# Side-chain swaps in a minibinder against a sedge pectinesterase inhibitor domain

Target, a pectinesterase inhibitor domain-containing protein from Cyperoideae: MCAKTTYTRVCVFSLSPYKITITNSTINLARAAVSVSLDAARSASSLVTRLSSNGVLTPSETFAVRDCVPTMGDSVMVLQKSLDTMVTLKESKLAGNWMEMDNIKTWVSAAMTDENTCMSGFTGGEIAAKRLKRKVMDAMQRTSNALALLALIGPGST

Starting minibinder, 65 residues: PTKEEVLAEFNRASREFYRALRELPKDNEQDRRLALEYIAEAKAIHAKTDDPDARRQIGFSIFLV

Folding the sequences together gives this model.
């Protein structure tokens, strides 16, 4: 499964702790991937909110950080919604509930767009916001892997 | 081979794979190649045992990676 993701080592390291709960289920693996993506997005959103309020930032960093507050907040919201939907449908086949599976894929894709928008505001010369930039990158990679694993769930899919 | 011998072989292969991922420079194509090689090795080890616990443990690693 992780060999099918863009960020193979991130997939392996982030999902290995879920060995007992996954039980060789692609749906359970994708759920864990959304969960670790949500954790990373929450960590980044918490940091960006703190930096926006109390950070000592360059003028360039100030604009980038302030733009990331709503975008990372939106990412957390749609990832939470995705995870909640997957948990609610745990006892039923998500592949057999095509409309909800399509909604989940759409929300995770929107989260990746939000995270990319936040990252696009950084110029590469960040000093105070360097840790935030790394946290957003981690969230983007975990969200990308979650979307790749969700794409493997579907009717007649290989 | 005994359950213990098979699991020892698996644990050595697993440690080496995780060490390579942790220690080598980040490279998505290299990581994928290492993962595919590890999957092939883990499948060969999985085939050596009929023990349900060993097969489940090795089988999860094949599935995840």
């Amino acid at each position: 499964m992780c060999a099918k993701t863009t960020y193979t080592r991130v997939c392996v390291f982030s999902l290995s702790p879920y060995k007992i709960t996954i039980t060789n289920s692609t749906i359970n693996l994708a759920r864990a991937a959304v969960s670790v993506s949500l954790d990373a997005a929450r960590s980044a959103s918490s940091l960006v909110t703190r930096l926006s309020s109390n950070g000592v930032l360059t003028p360039s960093e100030t604009f980038a950080v302030r733009d990331c507050v709503p975008t990372m907040g939106d990412s957390v919201m749609v990832l939470q919604k995705s995870l909640d939907t997957m948990v609610t449908l745990k006892e039923s086949k998500l592949a057999g509930n095509w409309m909800e599976m399509d909604n989940i894929k759409t929300w995770v894709s929107a989260a990746m767009t939000d995270e990319n928008t936040c990252m696009s505001g950084f110029t590469g010369g960040e000093i105070a916001a360097k840790r935030l930039k790394r946290k957003v990158m981690d969230a983007m990679q975990r969200t990308s892997n979650a979307l790749a694993l969700l794409a493997l769930i579907g009717p007649g899919s290989t | 081979p005994t359950k213990e011998e098979v699991l020892a072989e698996f644990n050595r292969a697993s440690r080496e794979f995780y060490r390579a991922l942790r220690e080598l420079p980040k490279d998505n194509e290299q990581d994928r190649r290492l993962a595919l090689e590890y999957i092939a090795e883990a499948k060969a080890i999985h085939a050596k045992t009929d023990d349900p616990d060993a097969r489940r443990q090795i089988g999860f690693s094949i599935f995840l990676v």

The site lay near the N-terminus of the target sequence. Y18 and L21, on the binder's first helix, covered a hydrophobic patch formed by target V12 and F13, while the following loop and D31 on the second helix surrounded target R9. From the binder's third helix, F60, F63 and L64 reached target residues between L15 and L29, and the binder's last three residues made backbone hydrogen bonds with target M1, C2 and A3.

All structures and binding effects were computed by a model rather than measured. Each round made one swap in the parent sequence, meaning the best design up to that point.

## 1. Binder position 18

Swapping Y to L at position 18 gave a predicted loss. The tyrosine had rested on target V12 and F13, and the leucine variant could not be placed reliably on the target. Hydrophobic character alone seemed insufficient here, perhaps because leucine lacked the ring's reach and flat face.

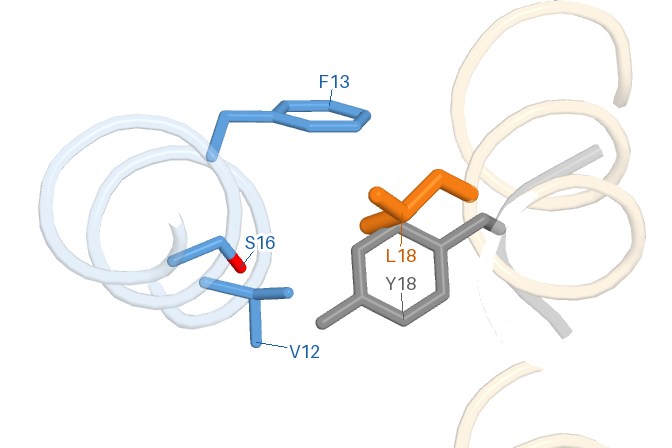
Y to L at position 18, with the old side chain in gray, the new one in orange and target V12, F13 and S16 in blue. Dashes in these pictures mark polar contacts in a single prediction; a bond that most other predictions lack is treated as absent in the text.

## 2. Binder position 28

The predicted effect of N to Y at position 28 was negative. On the second helix, asparagine had only grazed target T6 and Y7, whereas tyrosine settled against Y7. The added packing did not explain the loss.

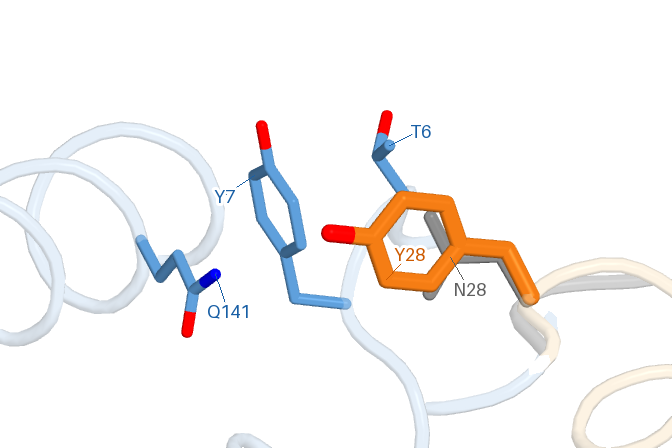
N to Y at position 28, beside target T6, Y7 and Q141.

## 3. Binder position 21

L to K at position 21 produced a large predicted loss. Leucine had nestled among target R9, V12 and F13, with a backbone hydrogen bond to R9. The lysine variant had no dependable binding mode, plausibly because it brought a positive charge onto a hydrophobic patch beside an arginine.

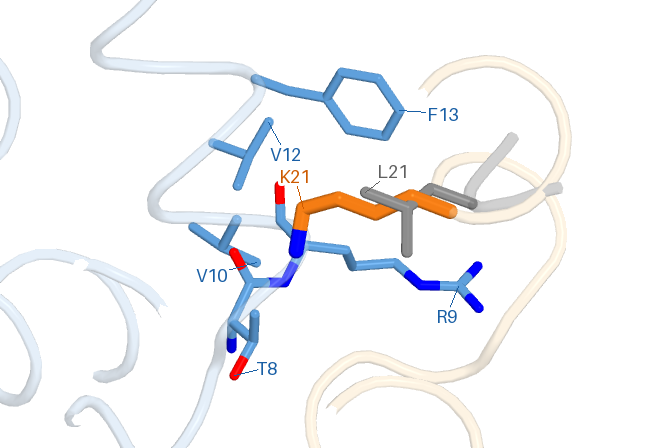
L to K at position 21, overlaid on the parent's pose, with target T8, R9, V10, V12 and F13.

## 4. Binder position 32

A predicted loss followed from R to S at position 32. This second-helix arginine had made only glancing contact with target A3 and T8, yet with serine the binder's placement became uncertain. Such light contacts offered little explanation.

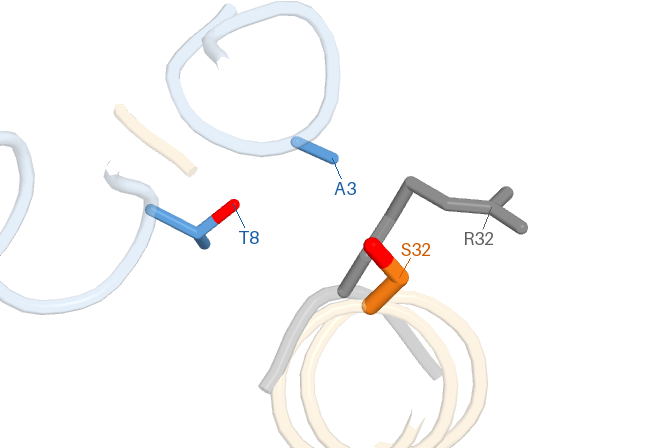
R to S at position 32, overlaid on the parent's pose, near target A3 and T8.

## 5. Binder position 18

Y to S at position 18 had a negative predicted effect. Serine removed the ring that had covered target V12 and F13, and no convincing complex emerged. Together with the leucine result, this suggested a need for a large, possibly aromatic side chain.

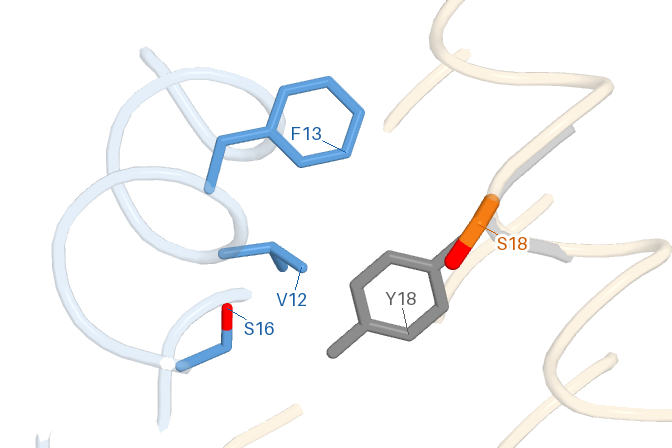
Y to S at position 18, facing target V12, F13 and S16.

## 6. Binder position 32

With R to F at position 32, the predicted loss was large. Arginine had brushed target A3 and T8, while the phenylalanine variant found no well-defined fit. Bulk alone was apparently not what serine had lacked, and a rigid ring may have been harder to accommodate than a flexible chain.

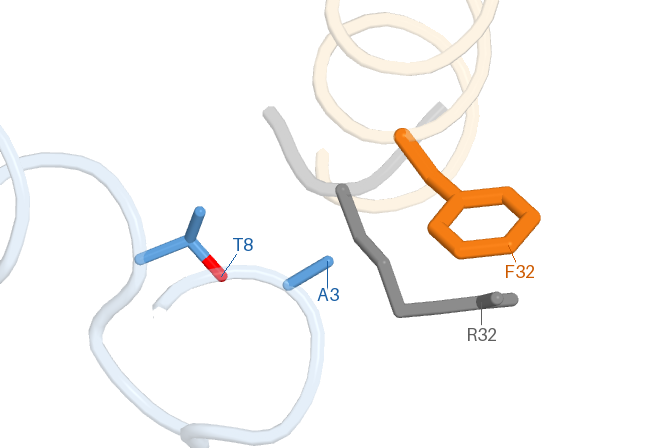
R to F at position 32, next to target A3 and T8.

## 7. Binder position 24

L to A at position 24 gave a predicted gain. This loop residue hydrogen-bonded to target R9 through the backbone both before and after, so the bond did not require leucine. Elsewhere, binder Y18 picked up packing against target S16. A smaller side chain may have let the binder settle differently, though the local contacts showed no cause. The swap was carried into the parent sequence.

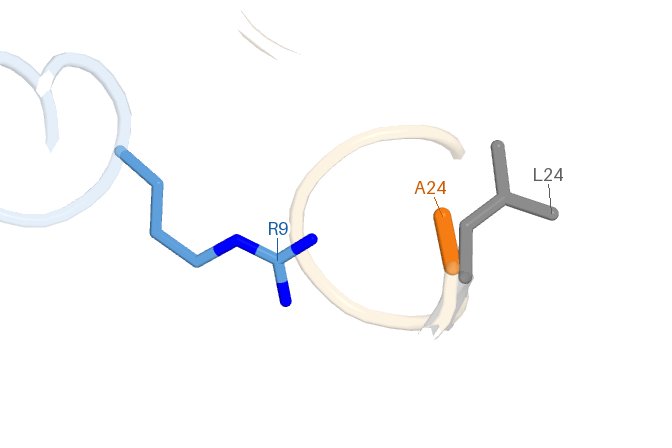
L to A at position 24, alongside target R9.

## 8. Binder position 60

F to Q at position 60 brought a large predicted gain. On the third helix, phenylalanine had leaned on target K19 and I22, and glutamine kept only K19. Binder Y18 now hydrogen-bonded to target S16 instead of packing against it, binder L36 met target A3, and binder L64 traded packing on target C2 for K19. Removing the bulky ring may have allowed better seating across the interface. Q60 joined A24 in the parent sequence.

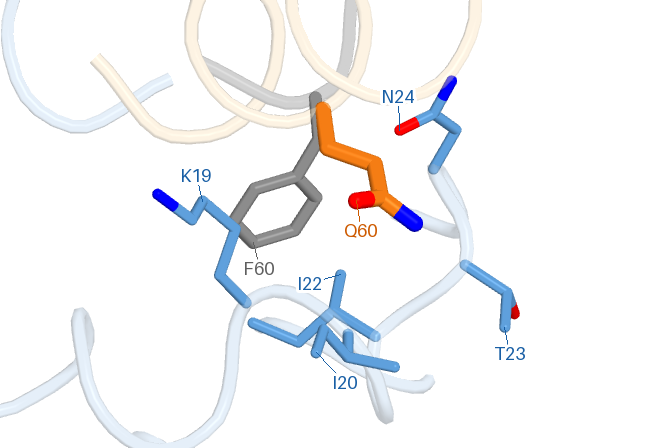
F to Q at position 60, with target K19, I20, I22, T23 and N24.

## 9. Binder position 22

R to Y at position 22 left the prediction essentially unchanged. Both side chains only skimmed target R9 and F13 from the first helix, consistent with a position at the rim of the interface. Binder Y18 regained packing against target S16, but the swap was not kept.

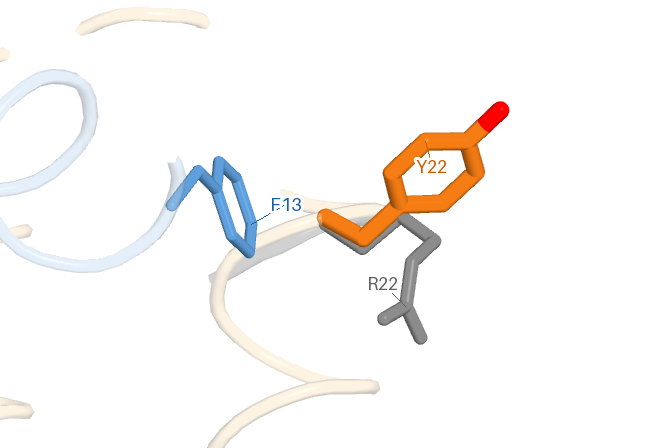
R to Y at position 22, near target F13.

## 10. Binder position 60

The predicted effect of Q to L at position 60 was neutral. Leucine preserved the contact with target K19 and added T23. Since a nonpolar residue served about as well as glutamine, the gain in round 8 probably came from losing the ring more than from adding an amide. The parent sequence retained Q60.

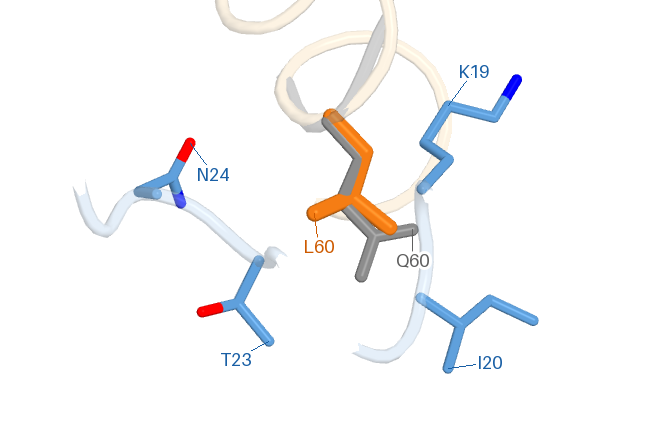
Q to L at position 60, beside target K19, I20, T23 and N24.

## 11. Binder position 63

F to W at position 63 resulted in a predicted loss. Phenylalanine had sat among target M1, I22, N24, S25 and L29. Tryptophan kept these contacts and the backbone bond to M1, and also reached T26. However, binder V65 lost its backbone bond to target M1 and binder L36 came off target A3, although binder Y18 gained packing on target S16. The larger ring may have nudged the binder away from the target's N-terminus.

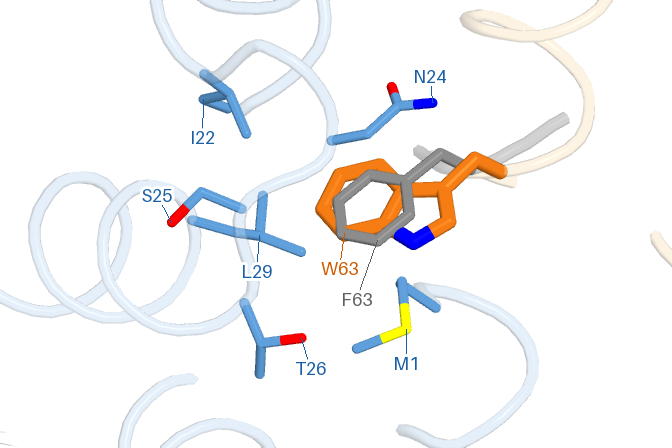
F to W at position 63, among target M1, I22, N24, S25, T26 and L29.

## 12. Binder position 36

L to N at position 36 made little predicted difference and was not adopted. Leucine's packing from the second helix onto target A3 dwindled to a faint touch, while binder Y18 and R22 gained contact with target S16 and F13, respectively. The A3 packing was presumably either minor or compensated.

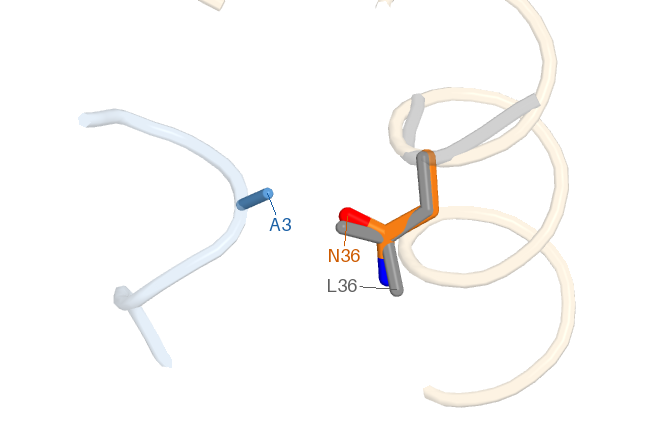
L to N at position 36, opposite target A3.

## 13. Binder position 63

The predicted effect of F to K at position 63 was strongly negative. The backbone bond to target M1 survived, but lysine lay against N24 alone, giving up packing with M1, I22, S25 and L29. A charged, flexible chain seemed a poor match for this partly hydrophobic pocket.

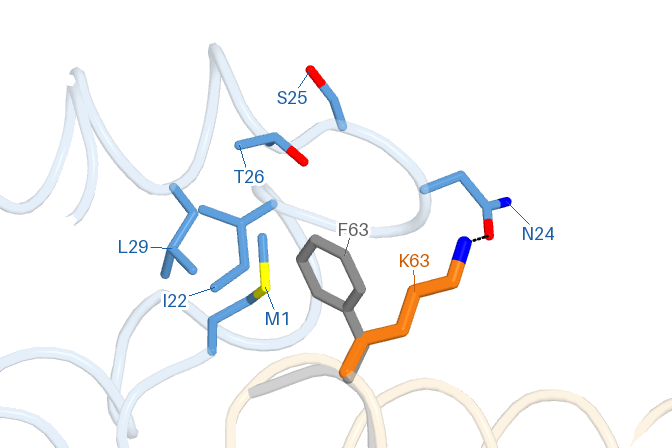
F to K at position 63, with target M1, I22, N24, S25, T26 and L29.

## 14. Binder position 32

R to M at position 32 gave neither a predicted gain nor a loss. In this parent sequence, arginine hydrogen-bonded to the backbone of target A3 and T5, whereas methionine merely grazed A3 and T8. Those bonds therefore looked dispensable. Set beside the serine and phenylalanine results on the starting design, this suggested that a long, flexible chain mattered more than charge. R32 stayed.

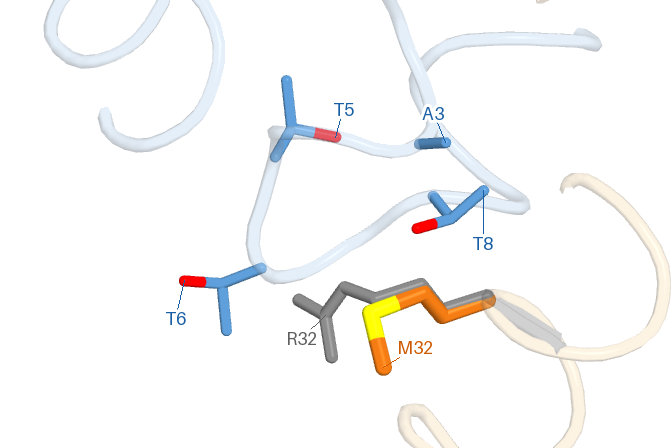
R to M at position 32, near target A3, T5, T6 and T8.

## 15. Binder position 21

A large predicted loss came from L to R at position 21. Leucine had covered target V12 and F13, and the arginine variant could not be positioned with confidence. As with lysine, the likely problem was a positive charge on a nonpolar surface close to target R9.

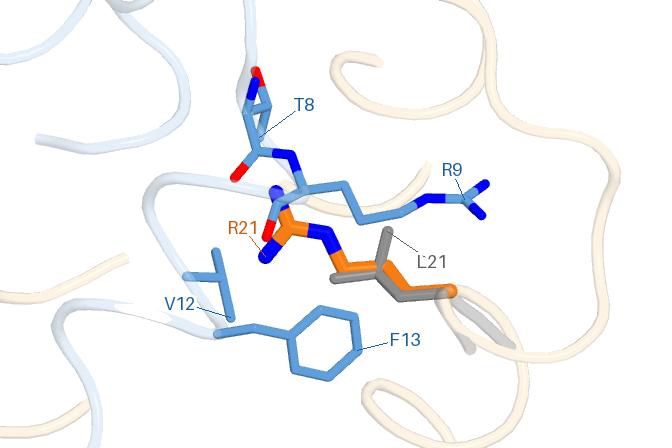
L to R at position 21, overlaid on the parent's pose, with target T8, R9, V12 and F13.

## 16. Binder position 22

After R to W at position 22, predicted binding was about the same. Tryptophan lay against target F13, which arginine had scarcely reached, and binder Y18 added packing on target S16. Extra aromatic contact at this rim appeared to offer little, and R22 remained.

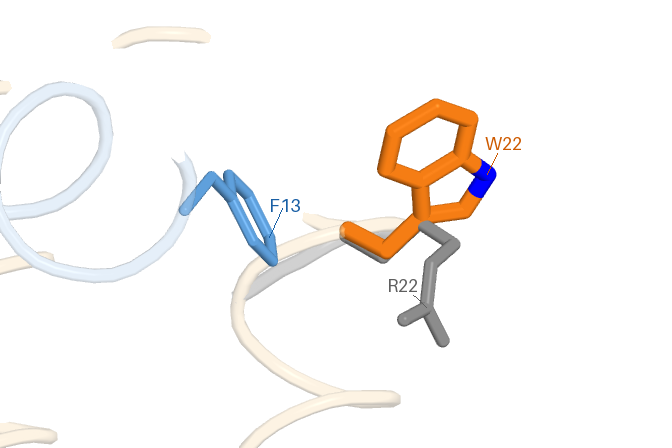
R to W at position 22, beside target F13.

## 17. Binder position 31

D to Y at position 31 had a strongly negative predicted effect. Aspartate had packed against target R9 and formed a salt bridge with it, while tyrosine instead contacted target C2, A3, T8 and V12. Binder F17 and L21 both came off target V12, and binder Y18 lost its hydrogen bond to target S16. New contacts from binder R22, D27 and N28 did not make up the difference. The charge pair probably helped hold the first helix over its patch, though tyrosine's bulk may also have displaced it.

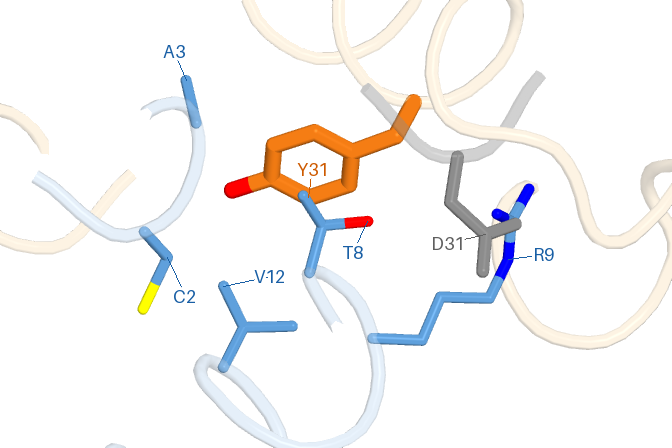
D to Y at position 31, among target C2, A3, T8, R9 and V12.

## 18. Binder position 26

K to E at position 26 was predicted to be neutral. The loop lysine had hardly met target R9, and glutamate packed against it, while binder L36 lost its packing on target A3. Despite the complementary charge, no new salt bridge appeared. The parent sequence kept K26.

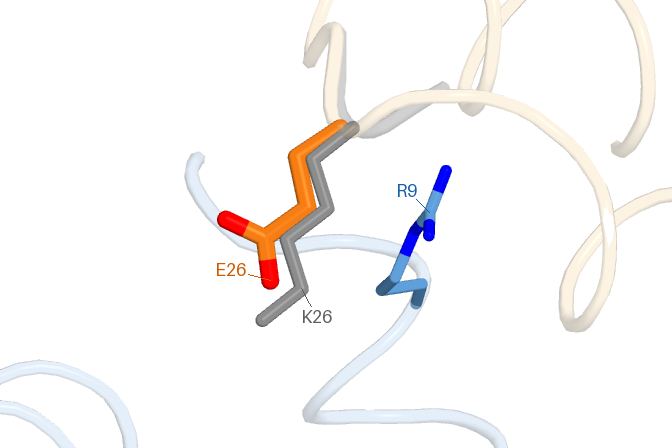
K to E at position 26, next to target R9.

## 19. Binder position 63

F to A at position 63 led to a large predicted loss. Alanine retained the backbone bond to target M1 but none of the ring's packing with M1, I22, N24, S25 and L29. This pointed to filling the pocket as a major part of the position's contribution.

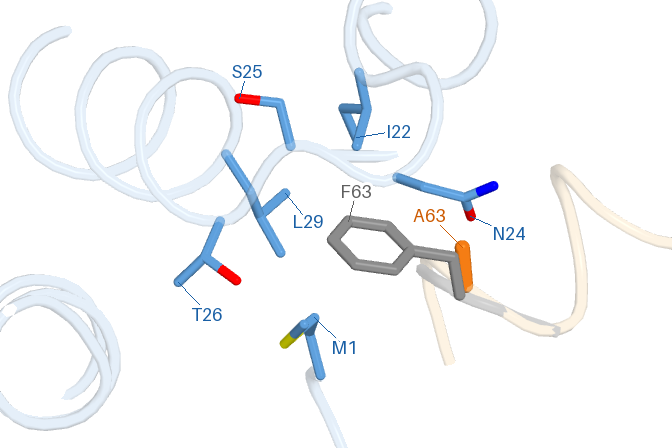
F to A at position 63, facing target M1, I22, N24, S25, T26 and L29.

## The best design and what the target favored

The best design combined L to A at position 24 with F to Q at position 60, for a large predicted gain over the start and a confidently modelled interface.

Final sequence: PTKEEVLAEFNRASREFYRALREAPKDNEQDRRLALEYIAEAKAIHAKTDDPDARRQIGQSIFLV

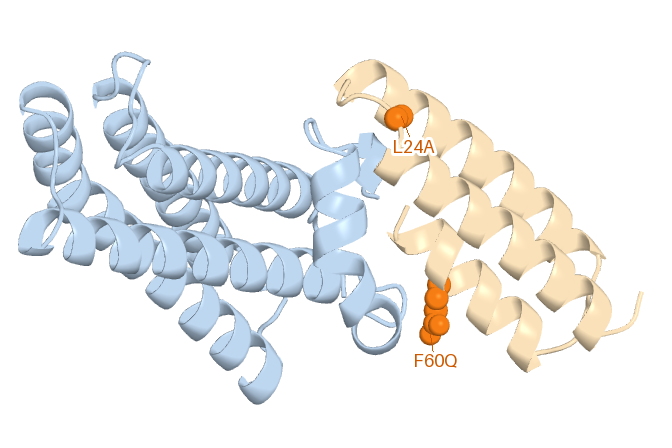
The final complex, with the target in pale blue, the binder in pale orange and the changed side chains, A24 and Q60, as orange spheres.

The predictions favored three anchors. The first was the cover over target V12 and F13, with a nonpolar leucine at binder position 21 and a tyrosine at 18 that could also hydrogen-bond to target S16. The second was the acidic binder D31 paired with target R9, although only one alternative was tried there. The third was binder F63 in the pocket lined by target M1, I22 and L29, where phenylalanine outperformed larger, smaller and charged replacements. Backbone hydrogen bonds accompanied these anchors, from the binder's loop to target R9 and from its last three residues to target M1 through A3.

Around the anchors, the predictions preferred alanine to leucine at binder position 24, glutamine or leucine to phenylalanine at 60, and a long, flexible arginine or methionine at 32. Positions 22, 26 and 36 tolerated the swaps tried without benefit. The changes to avoid, as modelled, were a positive charge at 21, a smaller nonaromatic residue at 18, tyrosine at 28 or 31, serine or phenylalanine at 32, and overfilling or emptying the pocket at 63.